Scientist: The target is an allene oxide cyclase barrel-like domain-containing protein from Actinomycetes: MRRQTLLLRFEPRATPPTDDPPTFDVTSGPGTVTLLEGDEDGVPTSARYASHVTMTGEDTFEETGEITFDGGSFTLSTPIPGVMQEFPESGMVLGAVTWRVQGSGRFSGASGLVSSNFAFQTDGSGAIEEQVARIVLP

Our starting nanobody, the first reference, is: EVQLVESGGGVVQPGGSLRLSCAASGFTVGHSDMAWYRQAAGIERELIASILPDGSINYVDSVKGRFTISRDNSENTMYLQMNSLRAEDTGLYYCARHKALNPKKVYWGQGTLVTVSS

Here is the predicted structure of the unmutated complex.
């Protein structure tokens, strides 16, 4: 088994929330991929992602989606709720979430965990997200 | 603490004008989903105008062309200019802030009364 630790950097965009329960469609890409540690073979340089977020409480959420690379992808889900918090005087939302991921295509048989940390402005003027993915590959 | 304080209501003749103000504290008007609602006696509150952080503005048909929503971010204040007032515009006018992550949660002011009568 091989290991890779990847840093993925995105500028995501989300749709406005629906009324009940609040949901968001999130997209980003292309974003950058950097190998931080592990096997250099087959490391992509870019990625994109799309996900669907459902609020499960005032500050908690679930998420499903996909990170896509050239020739392969990871399907993602939340094993535990993510957290996001509004800061209304600054117009910022900050958040963090853990994803369990499974690979397809060139990543078939790969699995791992991803930690995502993000910030965005409620007026849509900017967003940043860094993801650290720790992947086990065949 | 989120607070909203309306002012500018009063008695006016049909065809007249009023300007309502909503002074806000505990949040920034320019970063928030802001709205005006009105309530006639015996009726549910009605959304009449909204302004979003990106500057997008929406009105219901009954006020379109007569009412103008605006904001002054340096004073943290939202306004409603009401022109060509009609008897059916009579009611309590509320400013509101919708929470960004849960728009069903609404922070309300106490309301300002507008009476249009001859």
């Amino acid at each position: 088994m091989r290991r890779q630790t990847l840093l993925l950097r995105f500028e995501p965009r989300a749709t406005p929330p629906t009324d009940d329960p609040p949901t968001f469609d999130v997209t980003s890409g292309p974003g950058t991929v950097t190998l931080l540690e592990g096997d250099e073979d087959g490391v992509p340089t870019s990625a994109r992602y799309a996900s669907h977020v459902t609020m499960t409480g005032e500050d908690t959420f679930e998420e499903t989606g996909e990170i896509t690379f050239d020739g392969g992808s990871f399907t993602l889900s939340t094993p535990i709720p993510g957290v996001m918090q509004e800061f209304p005087e600054s117009g910022m939302v900050l958040g963090a979430v853990t994803w369990r991921v499974q690979g397809s295509g060139r990543f078939s048989g790969a699995s791992g965990l991803v930690s995502s940390n993000f910030a965005f402005q409620t007026d849509g003027s900017g967003a940043i997200e860094e993801q650290v993915a720790r992947i086990v590959l065949p | 603490e989120v607070q909203l304080v309306e002012s500018g209501g009063g008695v006016v003749q049909p065809g007249g004008s009023l300007r309502l103000s909503c002074a806000a504290s505990g949040f920034t008007v320019g970063h928030s989903d802001m709205a005006w609602y009105r309530q006639a006696a015996g009726i549910e509150r009605e959304l009449i105008a909204s302004i979003l952080p990106d500057g997008s503005i929406n009105y219901v048909d009954s006020v379109k062309g007569r009412f103008t929503i605006s904001r002054d971010n340096s004073e943290n204040t939202m306004y409603l200019q009401m022109n060509s007032l009609r008897a059916e515009d009579t009611g309590l006018y509320y400013c509101a802030r919708h929470k960004a992550l849960n728009p069903k949660k609404v922070y309300w002011g106490q309301g300002t009364l507008v009476t249009v009568s001859s």

Where do they meet, numbering each chain sequentially?

Colleague: At a largely acidic site. The nanobody's CDR1 lies against target residues Glu89 to Gly91 and Thr122. CDR3 forms salt bridges to target Asp20, Glu58 and Glu86, and covers the hydrophobic Met84 and Val93. All structures and binding changes here are computed, not measured.

Scientist: Is Gly26→Ala with Asp54→Leu neutral for binding?

Colleague: Yes, predicted neutral, so the reference stays. In CDR2, Leu54 rests against target Asp123, but CDR1's Ala26 only grazes the target, as glycine does.

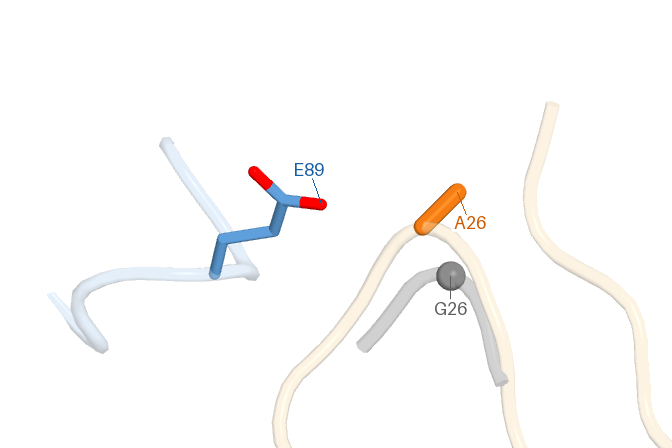
Gly26→Ala near target Glu89, with the old side chain gray, the new orange and target residues blue. These views use one predicted model apiece and draw its polar contacts as dashes; only those that persist from model to model count as bonds in the text.

Scientist: Would Arg97→Phe with Leu101→Val make a stronger or weaker candidate?

Colleague: Weaker, by prediction, with no reliable placement. These CDR3 substitutions remove the salt bridge to target Glu86 and shorten the side chain covering Met84 and Val93. Either could hurt.

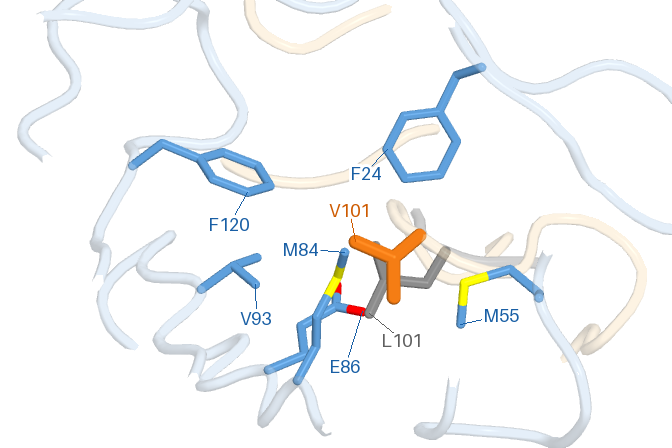
Leu101→Val near target Phe24, Met84 and Val93.

Scientist: I'm tempted to drop Phe27→Trp with Asn102→Ser. Would I miss a better binder?

Colleague: No, predicted binding declines. In the reference, Phe27 skims target Pro88 and Glu89, while Asn102 meets target Pro22. The mutant's position is too uncertain to show the cause.

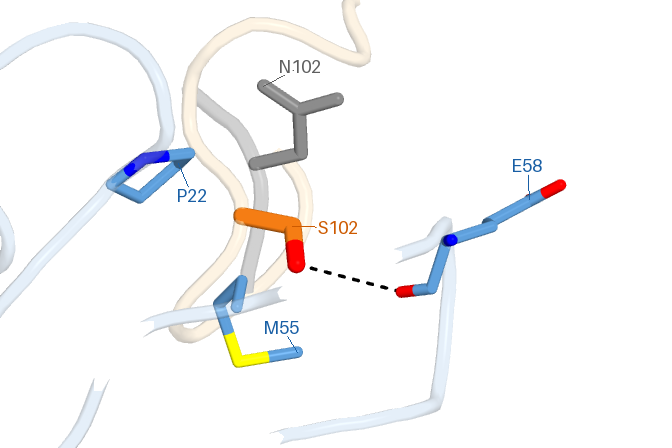
Asn102→Ser near target Pro22, Met55 and Glu58.

Scientist: Is His31→Gly with Lys99→Ser a neutral change?

Colleague: Yes, as modelled. Gly31 loses histidine's packing but keeps the backbone hydrogen bond to target Thr122. Ser99 trades a salt bridge to target Glu58 for a hydrogen bond to Glu86. Gains and losses may cancel.

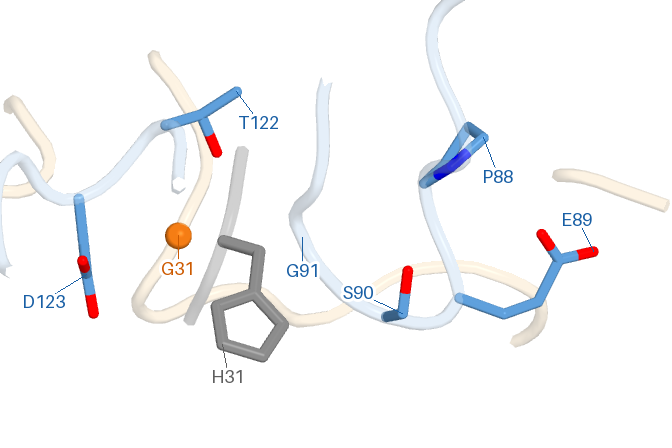
His31→Gly near target Ser90, Gly91 and Thr122.

Scientist: Would Ala100→Val with Asn102→Ser bind more strongly or more weakly?

Colleague: More weakly, the prediction suggests. Ala100 brushes target Pro17, Glu86 and Thr122, so branched valine might crowd CDR3 there, though no dependable structure confirms it.

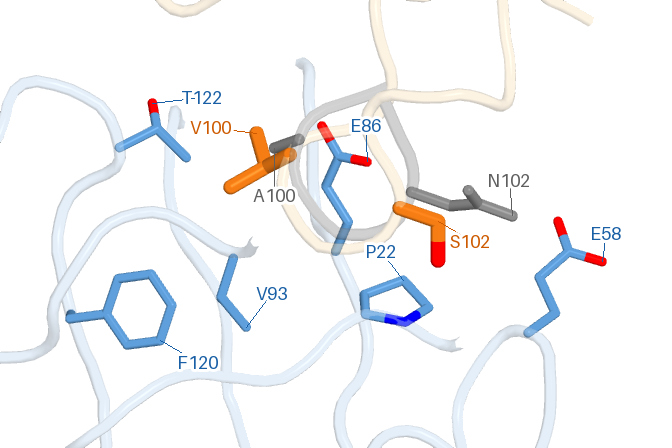
Ala100→Val and Asn102→Ser near target Pro22, Glu86 and Thr122.

Scientist: Would skipping Gly26→Phe with Asn102→Ser cost us a better binder?

Colleague: No, expected binding is about the same. Phe26 hardly engages, Ser102 hydrogen-bonds to the backbone of target Glu58, and Lys99 gains a salt bridge to target Glu86. Serine's partners may therefore explain its earlier setbacks.

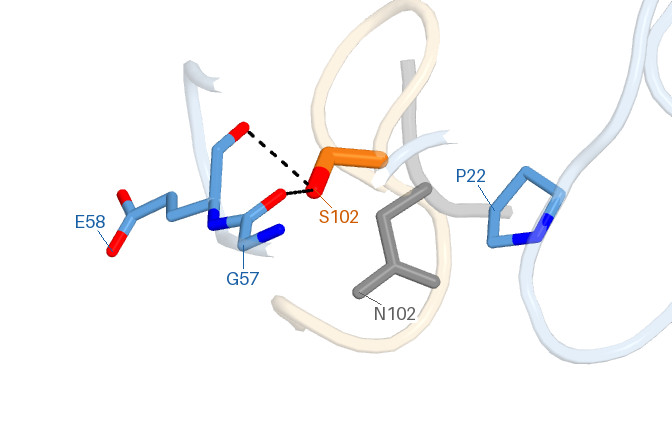
Asn102→Ser near target Pro22, Gly57 and Glu58.

Scientist: Is Thr28→Asp with Arg97→Ile neutral?

Colleague: No, it's predicted to be detrimental, with no settled binding arrangement. Aspartate would bring negative charge beside target Glu89, and isoleucine cannot form the salt bridge to Glu86. Both plausibly suit this acidic surface poorly.

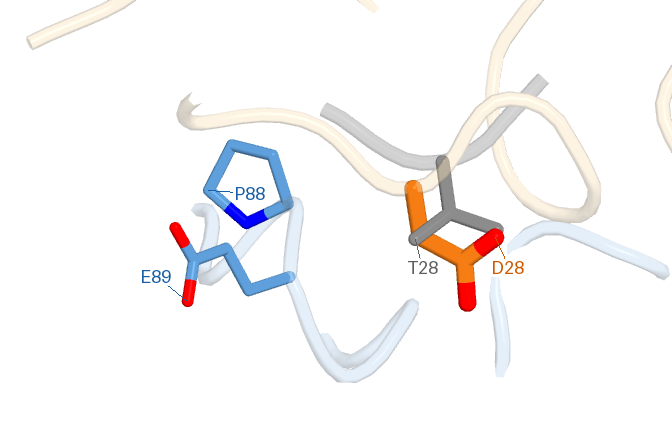
Thr28→Asp near target Pro88 and Glu89.

Scientist: Is the mutant with Phe27→Tyr and Pro53→Lys stronger or weaker?

Colleague: Weaker, as computed. CDR2's Pro53 lies against target Asp123, where lysine might seem attractive. Losing proline's rigidity or adding tyrosine's hydroxyl could matter, but the uncertain complex leaves that open.

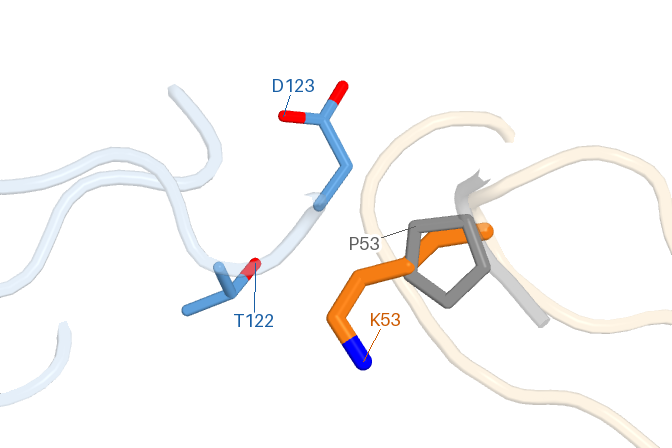
Pro53→Lys near target Thr122 and Asp123.

Scientist: If I drop Thr28→Leu with Pro103→Phe, do I miss a better binder?

Colleague: Yes, keep it; it's predicted to bind better and becomes the reference. Leu28 lies along target Glu89 and Ser90, with a hydrogen bond between its backbone and that of target Pro88. His31 gains hydrogen bonds to target Gln121 and the Gly91 backbone. Phe103 lacks proline's steady contact with target Pro17, so the visible gains are in CDR1, although neither substitution is isolated.

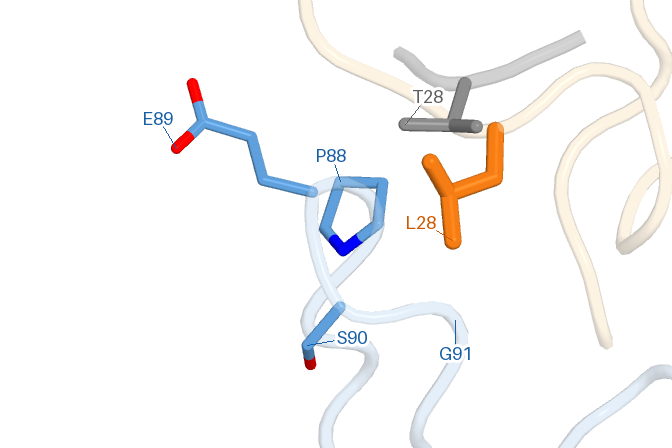
Thr28→Leu near target Pro88, Glu89 and Ser90.

Scientist: On that reference, is His31→Gly with Lys99→Glu neutral?

Colleague: No, modelled binding suffers, and the placement is unreliable. Glycine cannot make histidine's side-chain hydrogen bonds to target Gln121 and Asp123. Glutamate probably repels target Glu58 and Asp59, lysine's salt-bridge partners.

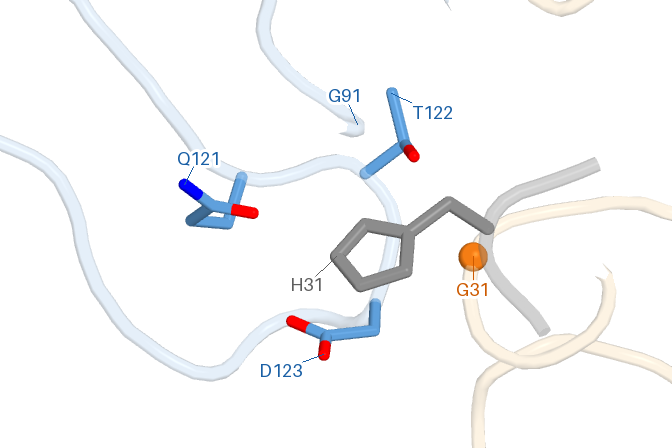
His31→Gly near target Gln121, Thr122 and Asp123.

Scientist: Would Gly26→Lys with Lys99→Asn be stronger or weaker?

Colleague: Stronger, by prediction, making it the new reference. Lys26 reaches target Glu89. Asn99 gives up the salt bridges to hydrogen-bond with target Glu86, as Ala100's backbone now does too. Framework Val2 meets target Pro88, and Leu101 meets target Gln85. A closer fit may outweigh the lost charge pairing.

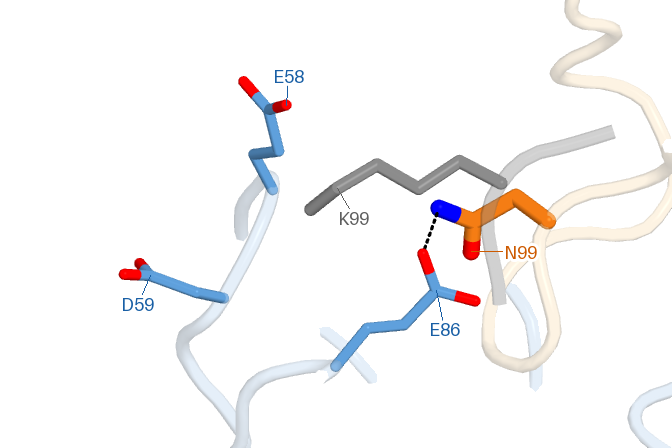
Lys99→Asn near target Glu58, Asp59 and Glu86.

Scientist: Would leaving out His31→Gly with His98→Lys mean missing an improvement?

Colleague: No, drop it; computed binding declines. Gly31 keeps only the backbone bond to target Thr122, losing Gly91, Gln121 and Asp123. That loss seems the likelier cause, since CDR3 position 98 makes no lasting contact either way.

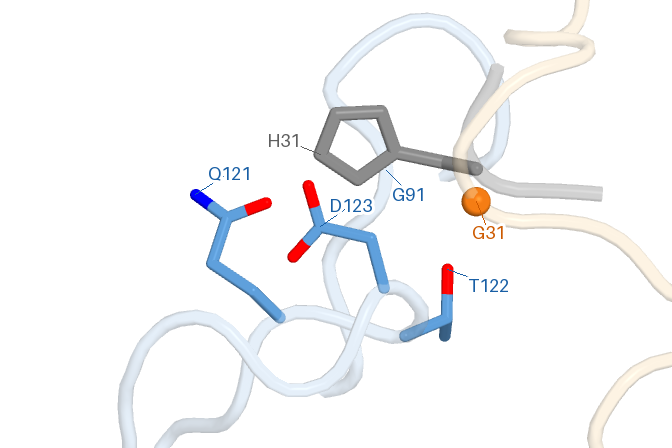
His31→Gly near target Gly91, Gln121 and Asp123.

Scientist: Is Leu28→Ser with Leu101→Trp neutral?

Colleague: No, it's predicted to be strongly detrimental. Trp101 reaches more of the target, including Phe24 and Met55, but Ser28 loses the packing against target Glu89 and Ser90. Lys26 and His31 also let go of target Glu89 and Gln121, respectively. Extra bulk in CDR3 apparently doesn't offset a loosened CDR1, and might contribute to it.

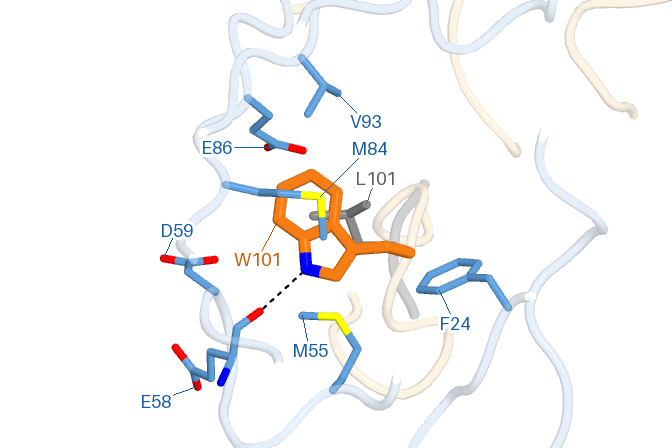
Leu101→Trp near target Phe24, Met55, Met84 and Val93.

Scientist: Does Leu28→His with Ala100→Leu make a stronger or weaker candidate?

Colleague: Far weaker, as modelled, with no trustworthy arrangement. Polar histidine may not reproduce Leu28's packing, and leucine may be too large where Ala100 sits against target Glu86.

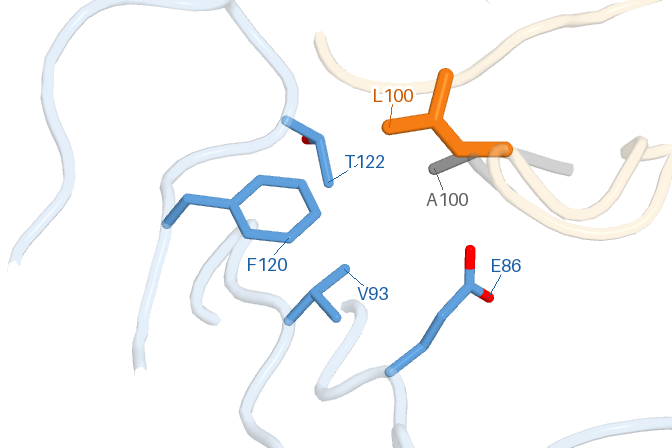
Ala100→Leu near target Glu86, Val93, Phe120 and Thr122.

Scientist: I'm tempted to drop Leu52→Arg with His98→Lys. Would I miss a better binder?

Colleague: Yes, predicted binding improves, and this becomes the reference. Neither position, in CDR2 or CDR3, touches the target consistently before or after, so direct contacts don't explain it. Added positive charge may suit the acidic surface, or the loops may shift: Phe103 now meets target Pro16 and Lys104 meets target Asp19, while some packing against target Glu86 goes.

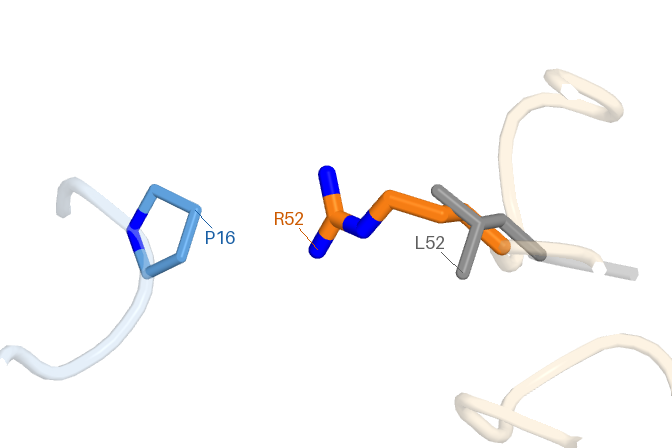
Leu52→Arg near target Pro16.

Scientist: Is His31→Lys with Arg52→Phe neutral?

Colleague: No, expected binding falls sharply. Lys31 keeps most of histidine's contacts but loses the hydrogen bond to target Asp123, and Phe52, like arginine, finds no steady partner. Histidine's shape or arginine's charge may matter, but the contacts hardly explain so large a fall.

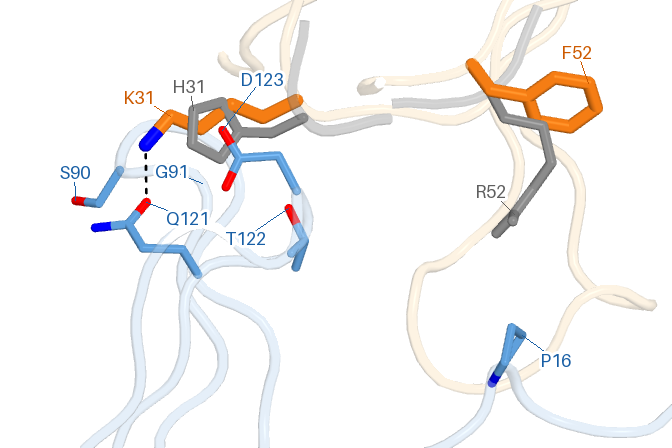
His31→Lys and Arg52→Phe near target Pro16, Gln121 and Asp123.

Scientist: Which design is best overall?

Colleague: The one carrying Gly26→Lys, Thr28→Leu, Leu52→Arg, His98→Lys, Lys99→Asn and Pro103→Phe, predicted to bind far better than the start, with a confidently modelled interface: EVQLVESGGGVVQPGGSLRLSCAASKFLVGHSDMAWYRQAAGIERELIASIRPDGSINYVDSVKGRFTISRDNSENTMYLQMNSLRAEDTGLYYCARKNALNFKKVYWGQGTLVTVSS

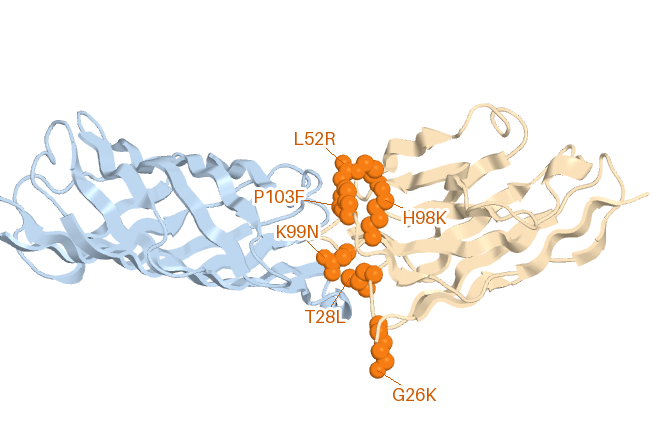
The final complex, target pale blue and binder pale orange, with side chains that differ from the start as orange spheres.

Scientist: So what does this target want from a binder?

Colleague: The substitutions come in pairs, so individual preferences are inferences. In CDR1, the predictions favor long, basic Lys26 and aliphatic Leu28 along the target's Pro88 to Ser90 helix, with His31 hydrogen-bonding to target Gln121, Thr122 and Asp123. In CDR3, they favor surrounding target Glu86 with positive Arg97, polar Asn99 and the backbone of small Ala100, while a medium-sized hydrophobic Leu101 covers target Phe24, Met84 and Val93. Basic residues at 52 and 98 seem welcome even without direct contact.

They disfavor mutants with acidic residues at binder positions 28 or 99, hydrophobic replacements for Arg97, extra bulk at 27 or 100, or a resized Leu101. They also argue against replacing His31 once its side-chain hydrogen bonds are in place.